Mutating a minibinder against an oomycete DUF5753 domain-containing protein

This site asked a small helical binder to cover greasy side chains while also satisfying the polar groups among them. Its helices presented isoleucine, leucine, alanine and tyrosine alongside charges of both signs, and its loops offered exposed backbone. Burying such a surface can pay, provided that the shapes fit and the polar groups that lose water find new partners.

The target was a DUF5753 domain-containing protein from Oomycota, possibly a single domain of it: MVHYTLAGRVSSEEYAICDRLLDIMAAILPDCQITKLPSRTDRWPNDAAKLMRLYGFNLPTSSNLVISDVAIWTDTGRLLCSDVDTFSTFVGRNYGVQLDLTEAEVLLYIKANVDELRRQEQQAGDMAT

The starting binder had 63 residues and met the target with two helices: SLRRRARFLSRKIRAYQRRDRAIAKSPDGNSSEAIAKRLRISDILKVLIRHYRRVMREIAAQQ

Co-folded model of the target and the binder:
């Protein structure tokens, strides 16, 4: 049993690609759980800082601001990757998964992910009232 | 085992194919949301089928 968590800026290309790779990886593995923690662009710096404090891992920063758009870690809280190239290499090497998306497909996935996050936030707001 | 792996992949392929057909037949099957869901399923199926074919080839090679 392995549990992977993806967190990131929902409107980024890196998040969209890692999201798709993670779905494919989970589909081919019999004992793999995934959790996804998308953040709005205005929330991502604060959300990323909270994750680094909670799990004790480091993400790339510039002038004390997180510059990566994604973070992927395992159930022990150990950071696996903080960029799409490293994650793509990992899934290709370990699981034989390769993903070749056109720019149009990436934009379609970004839109779908942003729309889904907006729906989730609306649902959460409705239940709070 | 290879045979257990093949059964697992076959079950996953059939499940995703059923899901894709259900979206295609739905009243809003041409919506942008439905198109994105079907594209996601298509990407998953391509990889599942590739792995299934590899496993079946390996099973055949053992006989």
């Amino acid at each position: 049993m392995v549990h992977y968590t993806l967190a990131g800026r929902v409107s980024s290309e890196e998040y969209a690609i890692c999201d798709r790779l993670l779905d494919i990886m989970a589909a081919i593995l019999p004992d793999c759980q995934i959790t996804k923690l998308p953040s709005r662009t205005d929330r991502w710096p604060n959300d990323a800082a909270k994750l680094m404090r909670l799990y004790g891992f480091n993400l790339p920063t510039s002038s004390n601001l997180v510059i990566s758009d994604v973070a992927i870690w395992t159930d022990t809280g150990r950071l696996l990757c903080s960029d799409v190239d490293t994650f793509s290499t990992f899934v290709g090497r370990n699981y034989g998964v390769q993903l070749d998306l056109t720019e149009a497909e990436v934009l379609l996935y970004i839109k779908a992910n942003v729309d889904e996050l907006r729906r989730q936030e609306q649902q959460a707001g409705d239940m709070a009232t | 085992s290879l045979r257990r792996r093949a059964r697992f992949l076959s079950r996953k392929i059939r499940a995703y194919q059923r899901r894709d057909r259900a979206i295609a037949k739905s009243p809003d099957g041409n919506s942008s949301e439905a198109i994105a869901k079907r594209l996601r399923i298509s990407d998953i199926l391509k990889v599942l089928i590739r792995h299934y074919r590899r496993v079946m080839r390996e099973i055949a090679a053992q006989q």

All structures and binding effects described here were computed, and none was measured. Each design carried one mutation in the binder and was compared with the baseline, the best design up to that point.

1. Mutating arginine 5 to glutamine gave a large predicted loss, and the starting design remained the baseline. From the binder's first helix, Arg5 had formed a hydrogen bond to the backbone of target Ile28. The mutant could not be placed reliably on the target, so its contacts were unknown. Glutamine can also donate hydrogen bonds, but it is shorter and uncharged, and may have lacked the reach.

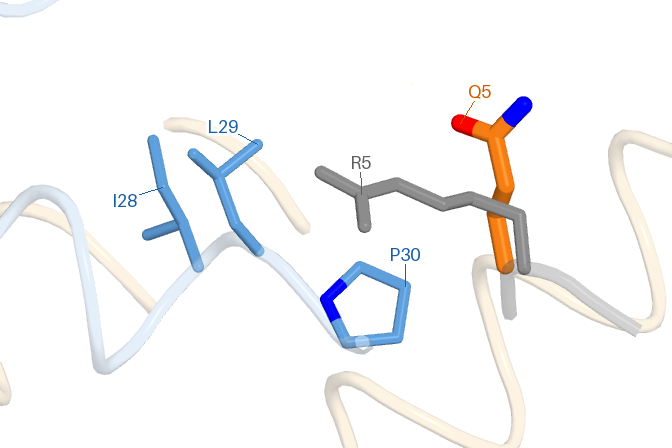
Arginine 5 to glutamine near target Ile28, Leu29 and Pro30, with the old side chain in gray, the new one in orange and target residues in blue. The close-ups each come from a single predicted structure, whose polar contacts are dashed; the text counts only contacts that most of the models share.

2. Valine 47 to threonine produced a predicted gain and became the baseline. This position on the binder's second helix rested against target Ile24 both before and after. Threonine keeps the branched shape of valine while exchanging a methyl group for a hydroxyl, which might suit a partly wet environment. No new hydrogen bond to the target appeared, however, and the contacts did not explain the gain.

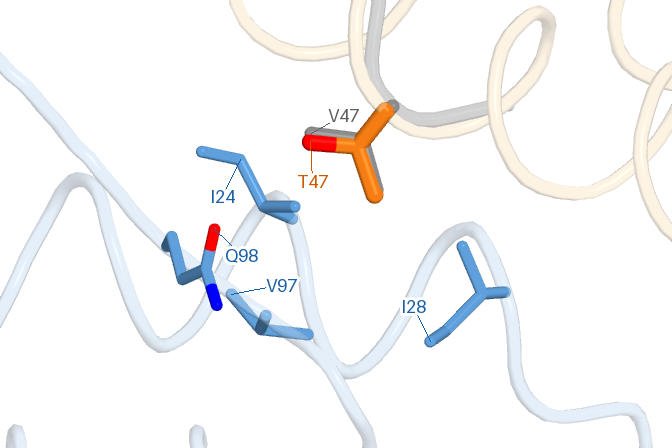
Valine 47 to threonine, with target Ile24, Ile28, Val97 and Gln98.

3. With phenylalanine 8 changed to leucine, the predicted loss was large, and the mutation was dropped. Phe8, on the first helix, had covered target Ile28, Leu29 and Pro30, where a helix runs into a loop. No dependable binding arrangement emerged for the mutant. Leucine is hydrophobic too, which suggested that this patch needed the broad, flat face of the ring.

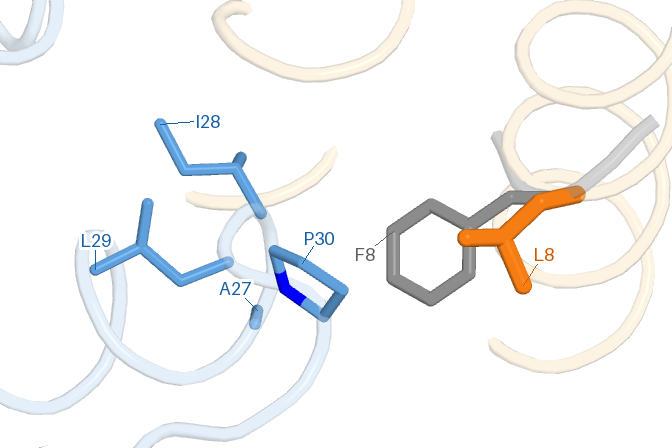
Phenylalanine 8 to leucine, with target Ala27, Ile28, Leu29 and Pro30.

4. Alanine 36 to aspartate brought a large predicted loss and was discarded. The methyl group of Ala36, on the second helix, had sat against target Leu108. The mutant's position on the target was uncertain. A plausible cause was the cost of pressing a larger, charged group, which prefers to stay hydrated, against a hydrocarbon side chain.

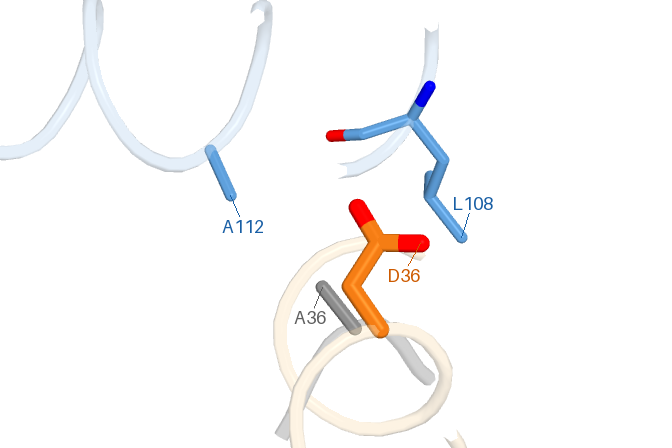
Alanine 36 to aspartate, overlaid on the earlier design's pose, with target Leu108 and Ala112.

5. Changing threonine 47 to isoleucine led to a large predicted loss, so threonine stayed. Thr47 had touched target Ile24, whereas the isoleucine design yielded no trustworthy complex. Hydrophobicity alone was an unlikely cause, because valine had been accommodated here. Isoleucine is one carbon larger than valine, and the space may have been too tight for it.

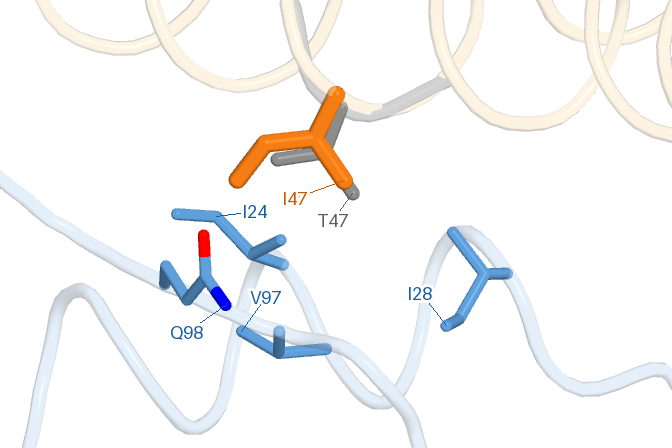
Threonine 47 to isoleucine, overlaid on the earlier design's pose, with target Ile24, Ile28, Val97 and Gln98.

6. Lysine 12 to glutamine returned a predicted gain and joined Thr47 in the baseline. Lys12, on the first helix, had simply leaned against target Ala27, while Gln12 made a hydrogen bond to that residue's backbone. Carbonyl groups near the end of a helix often lack partners within it, and the glutamine amide probably supplied one.

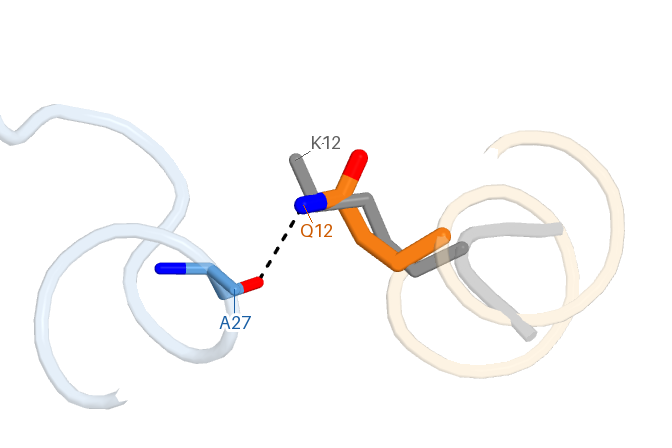
Lysine 12 to glutamine, with target Ala27.

7. Phenylalanine 8 to tryptophan resulted in a predicted loss and was not kept. Where Phe8 had spanned target Ile28, Leu29 and Pro30, Trp8 retained only Pro30. Elsewhere, binder Arg40 lost a salt bridge to target Asp23, and binder Arg50 lost a hydrogen bond to target Gln98. The bulkier ring may have sat poorly and shifted the binder as a whole.

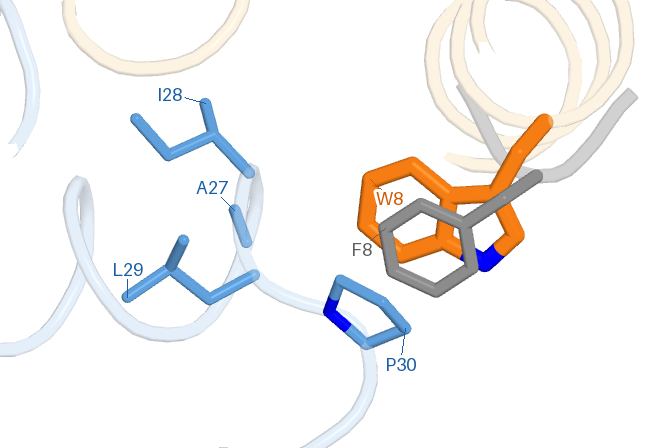
Phenylalanine 8 to tryptophan, with target Ala27, Ile28, Leu29 and Pro30.

8. Phenylalanine 8 to leucine, now tested with Gln12 present, gave a large predicted loss and left the baseline unchanged. As in design 3, removing the ring that lay over target Ile28, Leu29 and Pro30 left the binder without a reliable placement. The hydrogen bond available from Gln12 apparently could not compensate.

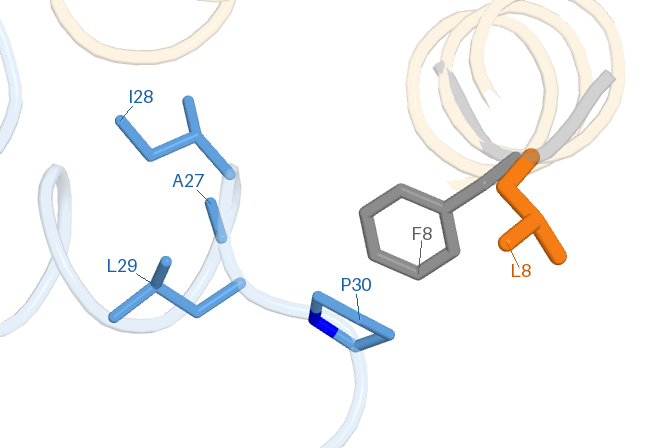
Phenylalanine 8 to leucine, overlaid on the earlier design's pose, with target Ala27, Ile28, Leu29 and Pro30.

9. Replacing arginine 5 with histidine caused a predicted loss, and arginine was retained. The hydrogen bond to the backbone of target Ile28 gave way to a glancing contact with that residue. Binder Thr47 picked up a contact with target Ile28, but binder Ile44 lost its contact with target Asp23, and binder Arg50 its bond to target Gln98. Together with design 1, this suggested that position 5 needed a long hydrogen-bond donor.

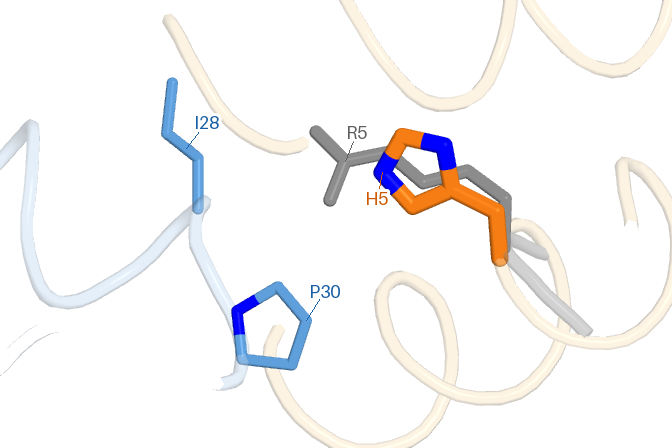
Arginine 5 to histidine, with target Ile28 and Pro30.

10. Glutamate 33 to leucine left predicted binding essentially unchanged and was not adopted. Glu33, on the second helix, had formed a salt bridge with target Arg119 while also lying near the like charge of target Glu116. Leu33 made no persistent contact with the target. Removing an attraction and a repulsion together may have roughly cancelled out.

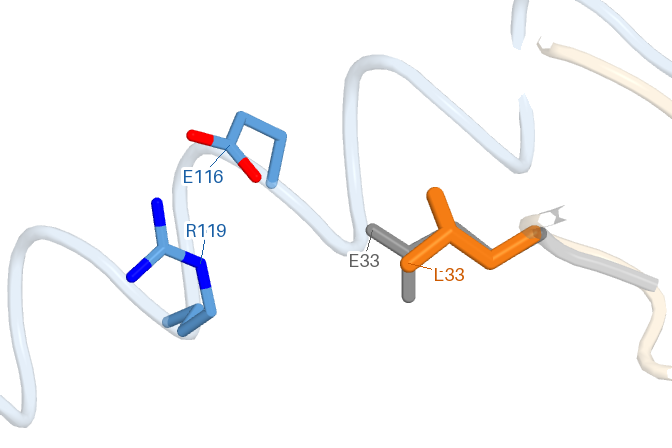
Glutamate 33 to leucine, with target Glu116 and Arg119.

11. For serine 32 to valine, the result was a predicted gain, and the mutation entered the baseline. Ser32, on the second helix, had made no lasting contact with the target, whereas Val32 just grazed target Leu108 and Lys111. Its methyl groups may have added a little hydrophobic cover over the leucine and the hydrocarbon stem of the lysine, although such light contact was only a tentative explanation.

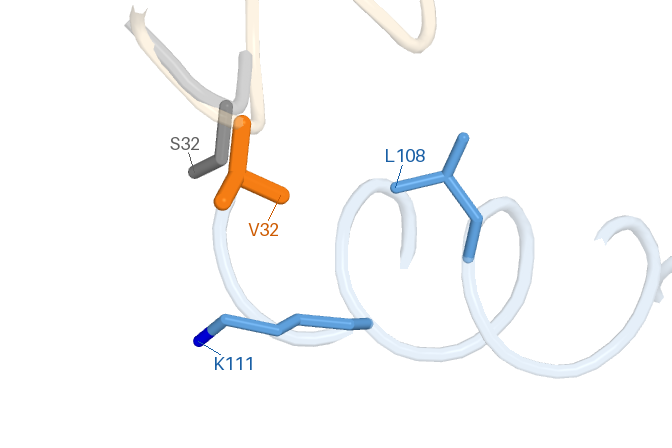
Serine 32 to valine, with target Leu108 and Lys111.

12. Histidine 51 to phenylalanine showed a predicted loss and was set aside. His51, on the second helix, had rested on target Gly96 and formed a hydrogen bond to its backbone. Phe51 still touched Gly96 and also reached target Ile28, but its ring had no nitrogen to make the bond. The added hydrophobic contact seemingly did not repay the loss of a polar partner for the loop.

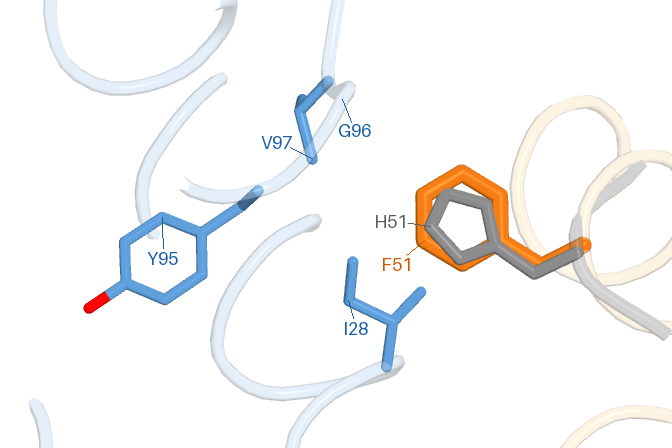
Histidine 51 to phenylalanine, with target Ile28, Tyr95, Gly96 and Val97.

13. Aspartate 43 to histidine made no appreciable difference to predicted binding, and the baseline kept aspartate. Asp43, on the second helix, had touched target Leu99 and formed a hydrogen bond with target Tyr109. His43 preserved both interactions and also lay against the tyrosine. The negative charge therefore seemed dispensable, at least while the hydrogen bond survived.

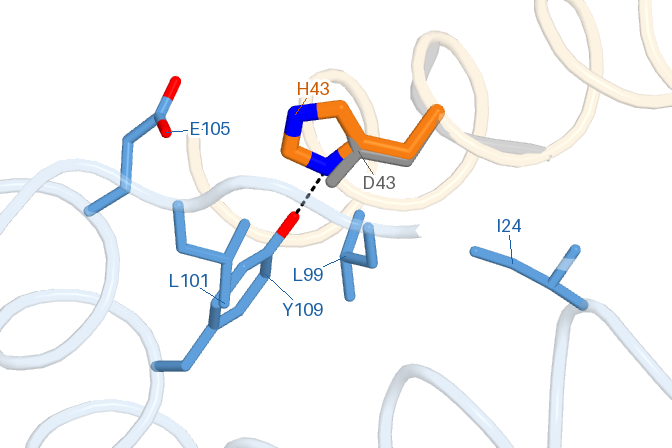
Aspartate 43 to histidine, with target Ile24, Leu99, Leu101, Glu105 and Tyr109.

14. Phenylalanine 8 to histidine incurred a large predicted loss and was not carried forward. His8 still touched target Leu29 and Pro30, but exchanged the hydrophobic contact with target Ile28 for hydrogen bonds to the backbone of target Ala27 and Ile28. Binder Thr47 and His51 gained contacts with target Ile28, while the backbone of binder Leu39 lost its hydrogen bond to target Tyr109. The new bonds probably could not make up for putting a smaller, polar ring on a greasy patch.

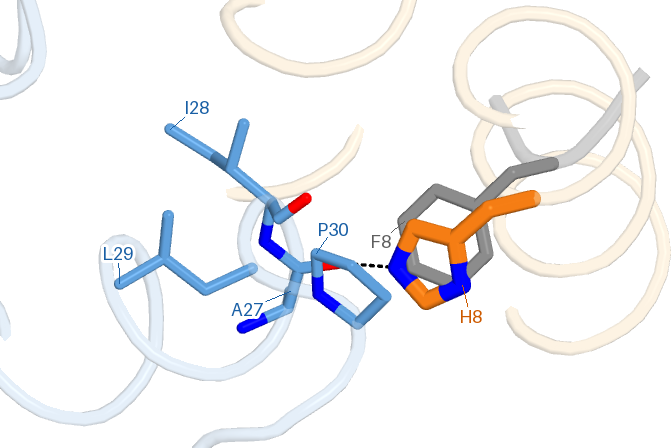
Phenylalanine 8 to histidine, with target Ala27, Ile28, Leu29 and Pro30.

15. Mutating arginine 50 to leucine gave a predicted loss, so arginine stayed. From the second helix, Arg50 had made hydrogen bonds to the backbone of target Gly96 and to target Gln98. Leu50, shorter and unable to bond through its side chain, had no sustained contact with the target. Losing that tie to the loop was the likely cause.

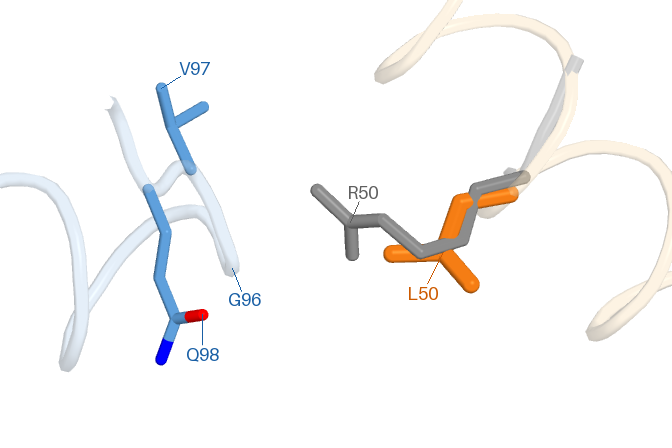
Arginine 50 to leucine, with target Gly96, Val97 and Gln98.

16. Phenylalanine 8 to tryptophan, this time with Val32 present, produced a large predicted loss and was dropped. Unlike in design 7, Trp8 touched target Ile28, Leu29 and Pro30, just as Phe8 had. The contacts thus did not account for the result, although the larger ring may have reached the same residues with a poorer fit.

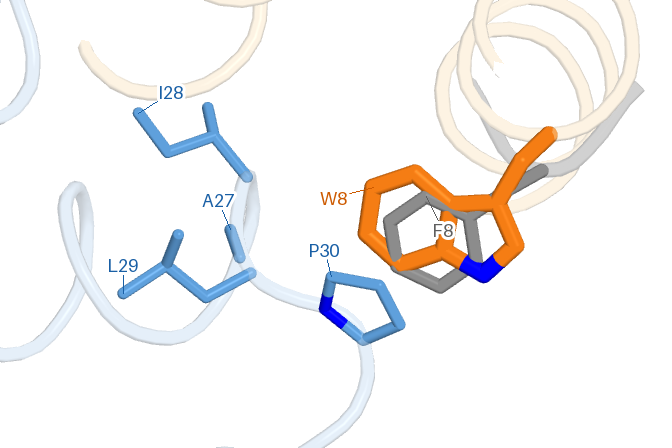
Phenylalanine 8 to tryptophan, with target Ala27, Ile28, Leu29 and Pro30.

The best design overall was design 11, which combined valine 47 to threonine, lysine 12 to glutamine and serine 32 to valine. It showed a large predicted gain over the start, and its interface was modelled with confidence.

Its sequence was: SLRRRARFLSRQIRAYQRRDRAIAKSPDGNSVEAIAKRLRISDILKTLIRHYRRVMREIAAQQ

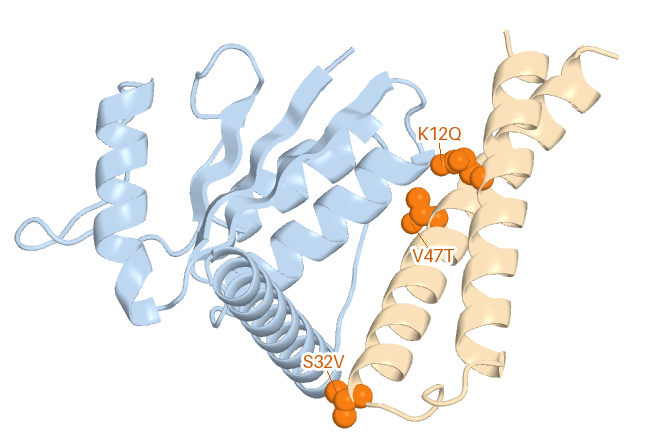
The whole final complex, with the target in pale blue, the binder in pale orange and the side chains that differ from the start as orange spheres.

Taken together, the predictions favored closely fitted hydrophobic contacts flanked by hydrogen bonds to the target's backbone. On the binder's first helix, they favored phenylalanine at position 8 over target Ile28, Leu29 and Pro30, with the long donor Arg5 and the amide of Gln12 bonding to the backbone of target Ile28 and Ala27, respectively. On the second helix, they favored Arg50 and His51 as polar partners for the loop around target Gly96, small residues at positions 36 and 47 (alanine and threonine), and valine at position 32 beside target Leu108.

Binder position 43 accepted either aspartate or histidine as a partner for target Tyr109, and the salt bridge from position 33 appeared expendable. Binder Tyr16, Leu39, Arg40, Ile44 and Leu48 also lined the interface, but their preferences went untested. The predictions argued against leucine, histidine or tryptophan in place of Phe8, shorter donors at position 5, aspartate at position 36, added bulk at position 47, and hydrophobic replacements that gave up the hydrogen bonds at positions 50 and 51.